# Side-chain substitutions in a minibinder against the phosphatase TM_1254

The starting design was a 66-residue minibinder, modelled with two helices lying against the phosphorylated carbohydrates phosphatase TM_1254 from Eubacteriales. Every structure and binding outcome described here was computed, and none was measured.

Target sequence: MKYKAVIFDMDGVIFDSERLSLACWEETAKKFGLTGIERYCDLSRGVNEAGSAKIFYSLYGENGLTYEECRAENSRLFHSRYDGGRLPMKKGVTELLPYLKEKGWIVGLASSTKEATVTQEIRDAGLMPYFDNLTCGDMLKKSKPEPDIFLMACEKLAVKPQEAIIIEDSHNGIRAASRAGATPVMVPDMMPVTEEMKELAYKICKDLLEVRIWLDKNFPRD

Starting binder sequence: MLRLTREQERYLRQFKDRLRRYAELARARGYSPERLRARIDEQFALARYRFPSQELFDEFRRRVLA

Backbone model:
């Protein structure tokens, strides 16, 4: 069997978190009088906190309002609404994960989010039994598009990158999976399918239901 | 008395194979015994979620280490 493992990104793949974060930023923007917050969110998606602050100040200046104040309000809204297992799953999660377990796939999670948050969200969603390992952002110094997170995930699962299918929604995630020598499968969320993505992704699926169908058809298991 | 399901038996075989591959990796890369032990402990912590009871997990762990 060529493939042994499926490795998932978390945000935008397992949880519908990117869309809901944007909605929280739109409310935050109204509170603080920020215009064009969607552009800020587009530019800052997938960017670390320091980079996000830089983008914020490049758009809004330093007019007595800090990035930290706005981010704190956005975080407060998000957590008040979605903590405690209330964070919606993406379409197909509850179909694909049980399928992978039933068919004996090795299953990993690789998220730029820190371990405490990943563990809490996965546990609160009842998804822990489906993962053989979790690889989290605070375990690494380098971020996507560097391949490090997926190389660590493969090591922790004891599989070669060439034996892993990686499910990602982001351009940097697909770049990282390709650079790792794994098989990138894109499931678009907030970001468009560009020509680069068509070249780098082995497969582009509409959602995780389509991923399940594709796996069952092309890599059947006993 | 304490029987693993067919799925749990498959998982046991995969888990033992994964630990064997970890040992080979650790030897090849010169990992300290502490690093190897931490990796194995992490694997058992996650494996607990695959079993509905501590008794079944303890049986699983015993068979892995046998």
């Amino acid at each position: 069997m060529k493939y042994k493992a499926v490795i998932f990104d978390m945000d935008g793949v397992i949880f519908d978190s990117e869309r809901l974060s944007l909605a929280c930023w739109e409310e935050t923007a109204k509170k603080f009088g920020l215009t064009g917050i969607e552009r800020y969110c587009d530019l800052s998606r997938g960017v670390n906190e320091a980079g996000s602050a830089k983008i914020f100040y490049s758009l809004y200046g330093e007019n007595g309002l800090t990035y930290e104040e706005c981010r704190a309000e956005n975080s407060r809204l998000f957590h008040s609404r979605y903590d405690g297992g209330r964070l919606p799953m993406k379409k197909g999660v509850t179909e694909l994960l049980p399928y992978l377990k039933e068919k004996g796939w090795i299953v990993g999670l690789a998220s730029s989010t820190k371990e405490a948050t990943v563990t809490q969200e996965i546990r609160d969603a009842g998804l822990m039994p489906y993962f053989d390992n979790l690889t989290c952002g605070d375990m690494l110094k380098k971020s996507k598009p560097e391949p490090d997170i997926f190389l660590m995930a493969c090591e922790k699962l004891a599989v070669k990158p060439q034996e892993a299918i990686i499910i990602e929604d982001s351009h940097n995630g697909i770049r990282a999976a390709s650079r790792a020598g794994a098989t990138p499968v894109m499931v678009p969320d907030m970001m468009p399918v560009t020509e680069e993505m068509k070249e780098l992704a082995y497969k582009i699926c509409k959602d995780l239901l389509e991923v399940r169908i594709w796996l069952d058809k092309n890599f059947p298991r006993d | 008395m304490l029987r693993l399901t067919r799925e749990q038996e498959r998982y046991l075989r995969q888990f033992k194979d994964r630990l064997r591959r970890y040992a080979e990796l650790a030897r090849a890369r010169g990992y300290s015994p502490e690093r190897l032990r931490a990796r194995i402990d992490e694997q058992f912590a996650l494996a607990r979620y695959r079993f509905p009871s501590q008794e079944l997990f303890d049986e699983f762990r015993r068979r892995v280490l046998a």

The binder's first helix ran from target K101 past G104 to the stretch from E155 to A158. Its second helix faced target M128, P129, D132, N133 and K156. Each trial made one substitution in the parent, meaning the best design up to that point, and was compared with it.

## 1. Position 11

On this prediction, Y11->K made binding much weaker. Binder Y11 had only grazed target D132, yet the lysine variant could not be placed reliably on the target. So slight a contact did not explain the loss, although the ring may have supported the binder's own fold.

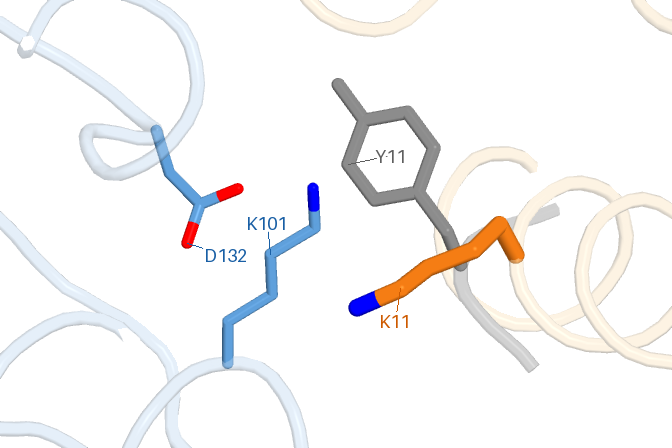
Y11->K near target K101 and D132, with the old side chain in gray, the new one in orange and target residues in blue. Only one of the repeated predictions is pictured each time, with dashes for its possible hydrogen bonds; the text counts only contacts that most of the models share.

## 2. Position 39

The R39->E variant appeared in the model to be a stronger binder. On the second helix, R39 had held a positive charge close to target K156. Glutamate still lay against that lysine, but formed a salt bridge with it and a hydrogen bond to target N133. Binder E42 lost its own bridge to K156, while binder Q43 reached the K156 backbone. Relief of repulsion probably contributed to the gain, and this variant became the parent.

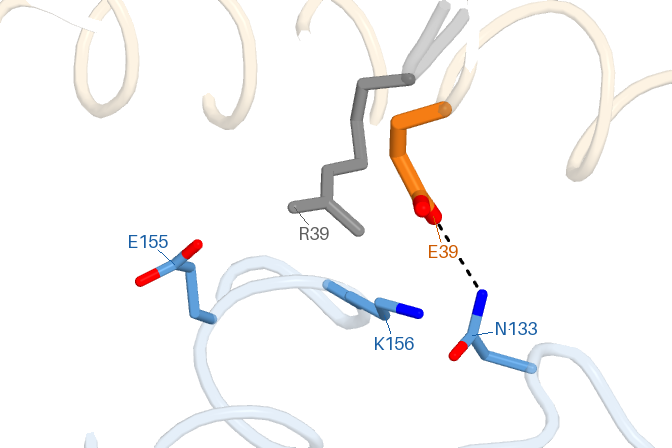
R39->E beside target N133, E155 and K156.

## 3. Position 46

With L46->I in place, the binder was predicted to hold the target about as before. Leucine had rested against target N133 and L134, whereas its isomer kept only N133. The L134 contact seemed dispensable, and leucine was retained.

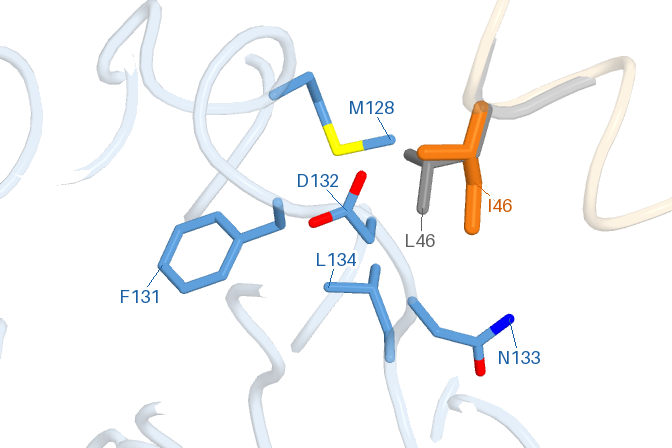
L46->I with target M128 and F131 to L134.

## 4. Position 22

Introducing Y22->V was expected to weaken binding. The tyrosine, on the first helix, had lain across target E155 and K156, but the short valine scarcely reached K156. Binder Y31 and E39 also lost contacts, suggesting that the ring helped to seat its neighbours.

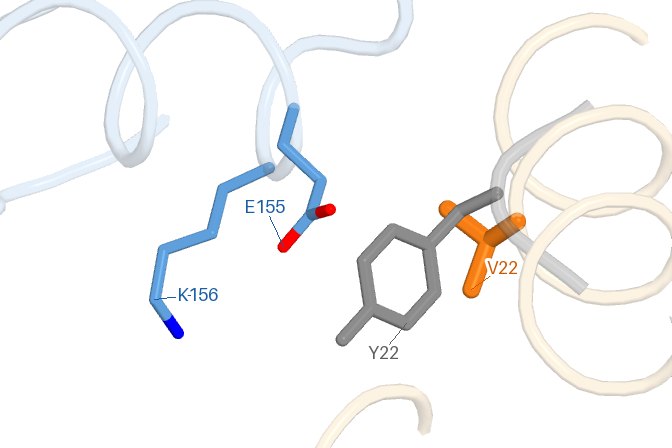
Y22->V next to target E155 and K156.

## 5. Position 39

The computed effect of E39->W on binding was favorable. Tryptophan gave up the salt bridge to target K156 and the bond to target N133, but stayed against K156 and hydrogen-bonded to its backbone. A broad ring may suit the lysine's hydrocarbon stem better than a charge partner does. Binder R18 also moved from target D132 to I106 and the backbone of K156 and L157. This variant became the new parent.

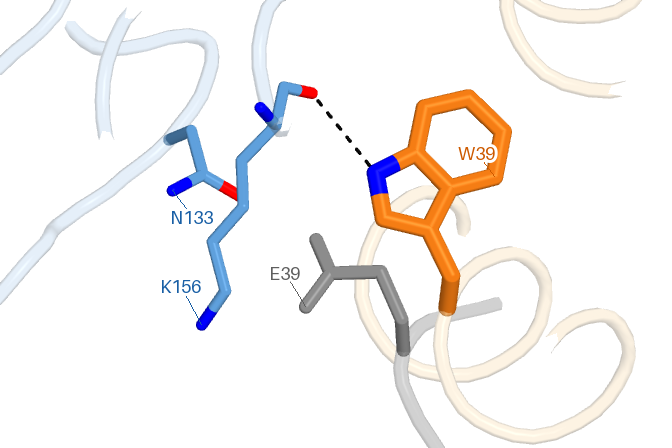
E39->W beside target N133 and K156.

## 6. Position 46

With L46->E, predicted binding fell sharply. Glutamate kept leucine's contact with target N133 and added hydrogen bonds to N133 and the L134 backbone, as well as a salt bridge to K156. However, the pose shifted, and binder R10 and Q14 lost their backbone bonds to target E102 and G104. The new bonds may not have repaid the cost of placing a charge here and displacing the first helix.

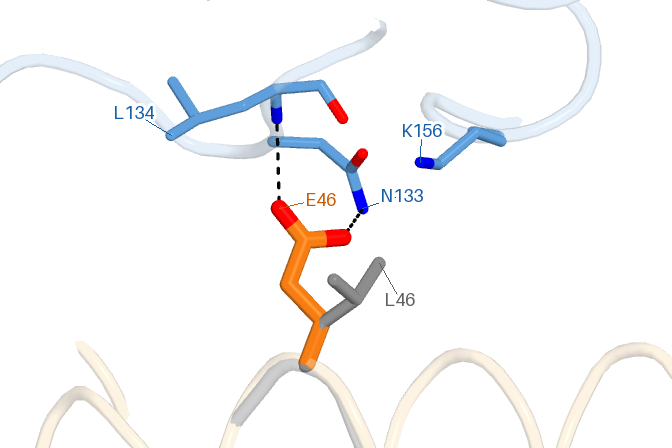
L46->E with target N133, L134 and K156, the old binder laid onto the new pose.

## 7. Position 49

According to the prediction, Y49->V made binding weaker. Both residues touched target M128 and P129 from the second helix, though binder R10 lost its contact with target G104. The smaller valine plausibly covered less of this nonpolar patch.

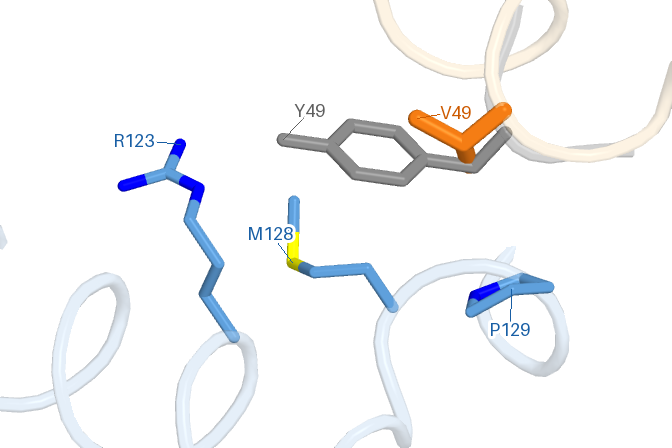
Y49->V with target R123, M128 and P129.

## 8. Position 7

Modelled with the target, the E7->L variant seemed no different as a binder. Early in the first helix, E7 had formed a salt bridge with target K101, whereas leucine leaned on target E102. The bridge apparently added little, or new contacts offset its loss. The parent kept E7.

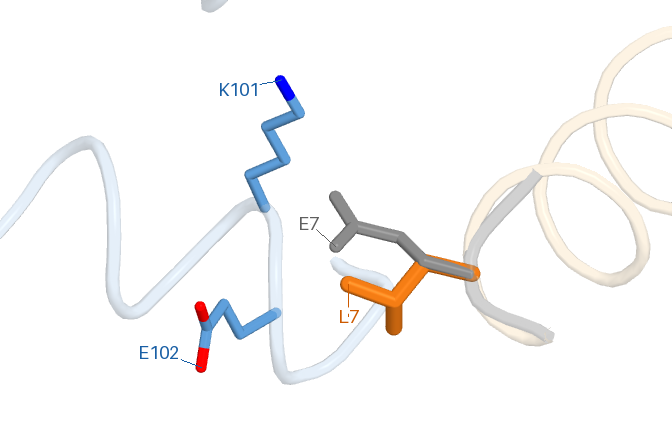
E7->L near target K101 and E102.

## 9. Position 18

Once R18->W was made, the binder was predicted to bind far more loosely. Arginine had reached from the first helix to target I106, L157 and A158, donating hydrogen bonds to the backbone of K156 and L157. The variant had no dependable placement, perhaps because a bulky, rigid ring could not follow the same path.

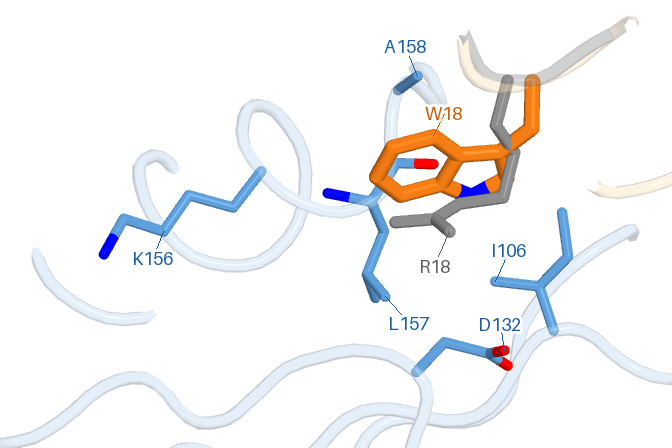
R18->W with target I106, D132 and K156 to A158, the variant laid onto the earlier design's pose.

## 10. Position 25

Binding was expected to stay about the same after L25->V. Leucine had touched target E155, and valine made no consistent contact with the target. This peripheral contact seemed to matter little, and the parent was unchanged.

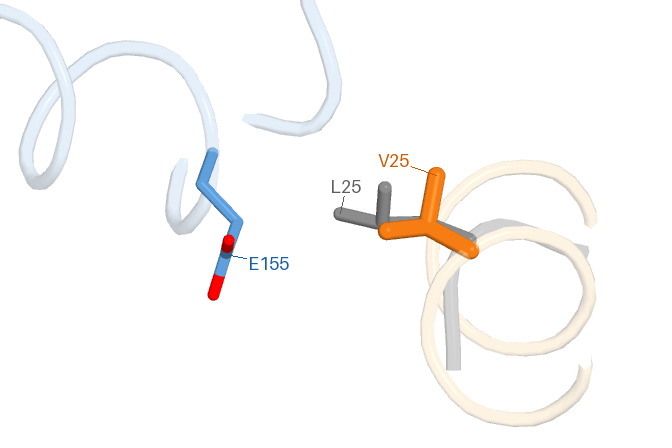
L25->V near target E155.

## 11. Position 7

The predicted effect of E7->Q was neutral. Glutamine lost the salt bridge to target K101 and only brushed target E102. Together with the leucine result, this suggested that the position did not need a charge. E7 again remained.

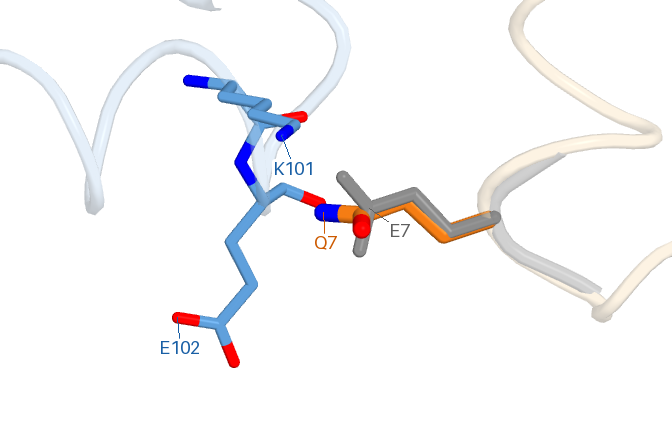
E7->Q near target K101 and E102.

## 12. Position 46

With L46->Y, computed binding held steady. Where leucine had touched only target N133, tyrosine also spread over M128, D132 and L134 and hydrogen-bonded to the L134 backbone. The site thus accepted uncharged side chains of different sizes without rewarding the extra contact, and leucine stayed.

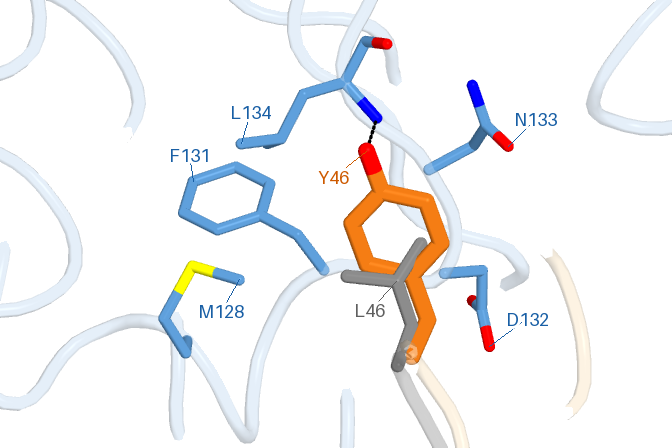
L46->Y with target M128 and F131 to L134.

## 13. Position 14

In the model, Q14->Y made binding weaker. Glutamine had hydrogen-bonded from the first helix to the backbone of target G104. Tyrosine instead lay against target I106 and D132 and bonded to D132, while binder R10 and R18 lost contact with target G104 and A158, respectively. The original backbone bond may have positioned the helix better than the ring could.

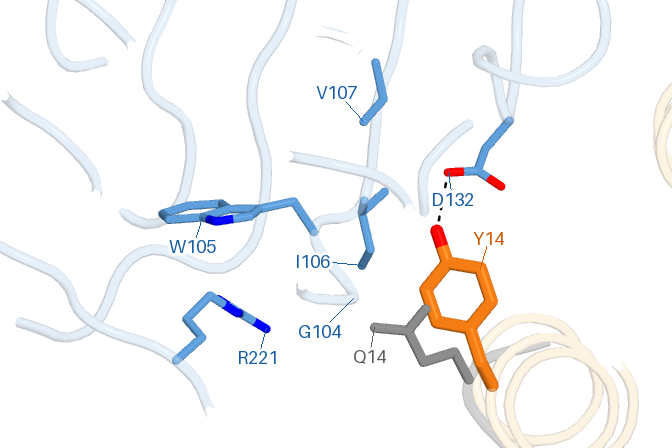
Q14->Y with target G104 to V107, D132 and R221.

## 14. Position 39

The modelled W39->Y variant seemed to bind as well as the parent. Tyrosine preserved both the contact with target K156 and the bond to its backbone. Binder R18 returned to its salt bridge with target D132, which suggested that the earlier gain owed more to the aromatic ring than to the movement of R18. Tryptophan was kept.

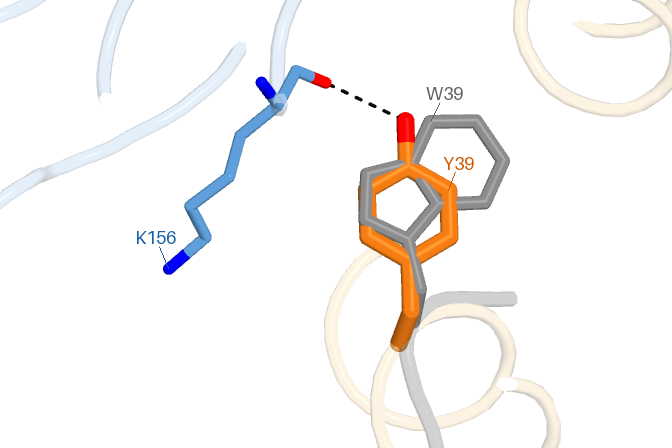
W39->Y beside target K156.

## 15. Position 18

After R18->M, the binder was predicted to hold the target more loosely. Methionine lost arginine's backbone bonds and its contact with target I106, and only skimmed target L157 and A158. A long, flexible chain seemed insufficient without the charged, hydrogen-bonding tip.

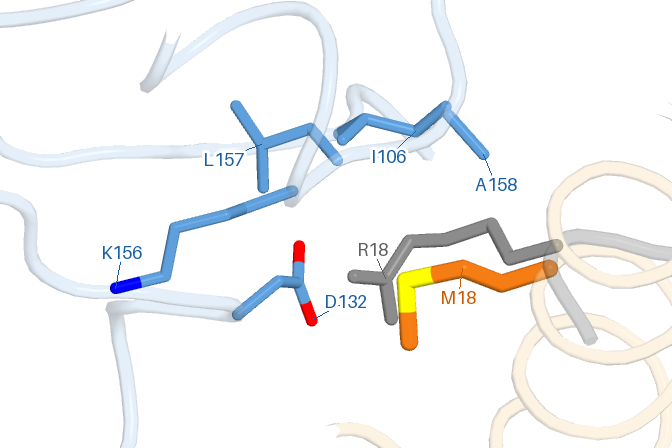
R18->M with target I106, D132 and K156 to A158.

## 16. Position 18

Introducing R18->P was expected to weaken binding greatly. Of arginine's contacts, proline retained only a faint one with target A158, and binder Q14 lost its bond to target G104. Proline lacks a backbone amide hydrogen, so it probably also distorted the first helix.

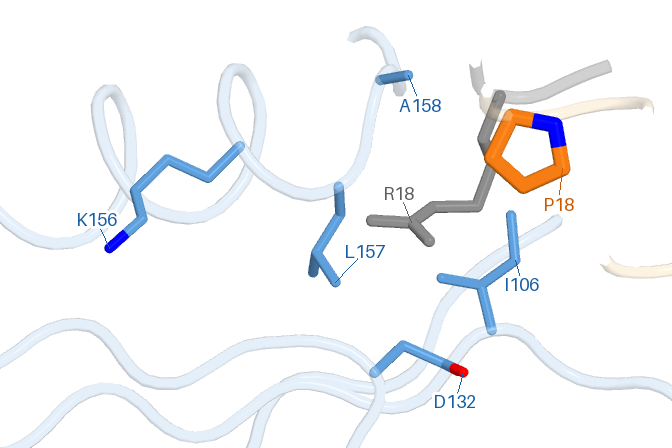
R18->P with target I106, D132 and K156 to A158.

## The final design and what the target favors

The best design was the parent established in trial 5. It differed from the start only by R39->W, reached by way of glutamate, and was predicted to bind far better, with a confidently modelled interface.

Final binder sequence: MLRLTREQERYLRQFKDRLRRYAELARARGYSPERLRAWIDEQFALARYRFPSQELFDEFRRRVLA

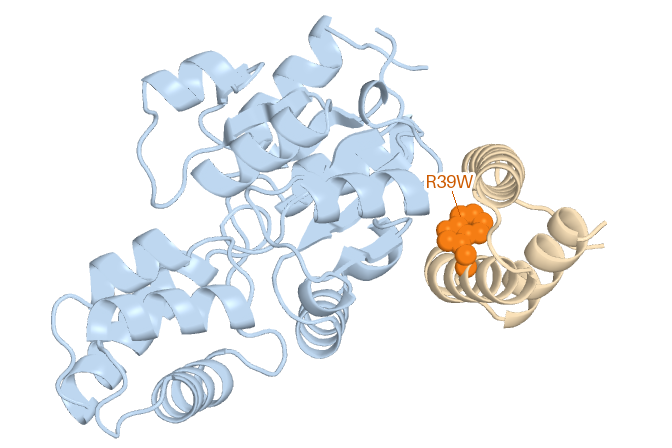
The whole final complex, with the target in pale blue, the binder in pale orange and the side chain that differs from the start as orange spheres.

The predictions favored an aromatic residue, tryptophan or tyrosine, at binder position 39 against target K156. They also favored arginine at 18, within reach of target D132 or the K156 and L157 backbone, and glutamine at 14, bonded to the target G104 backbone. Tyrosine was preferred to valine at 22, beside target E155, and at 49, over target M128 and P129. Binder Y11 appeared worth keeping despite its slight contact.

Binder positions 7 and 25 tolerated the changes tried, and 46 accepted leucine, isoleucine or tyrosine. The predictions argued against a positive charge facing target K156, glutamate at 46, lysine at 11, tyrosine at 14, and tryptophan, methionine or proline at 18.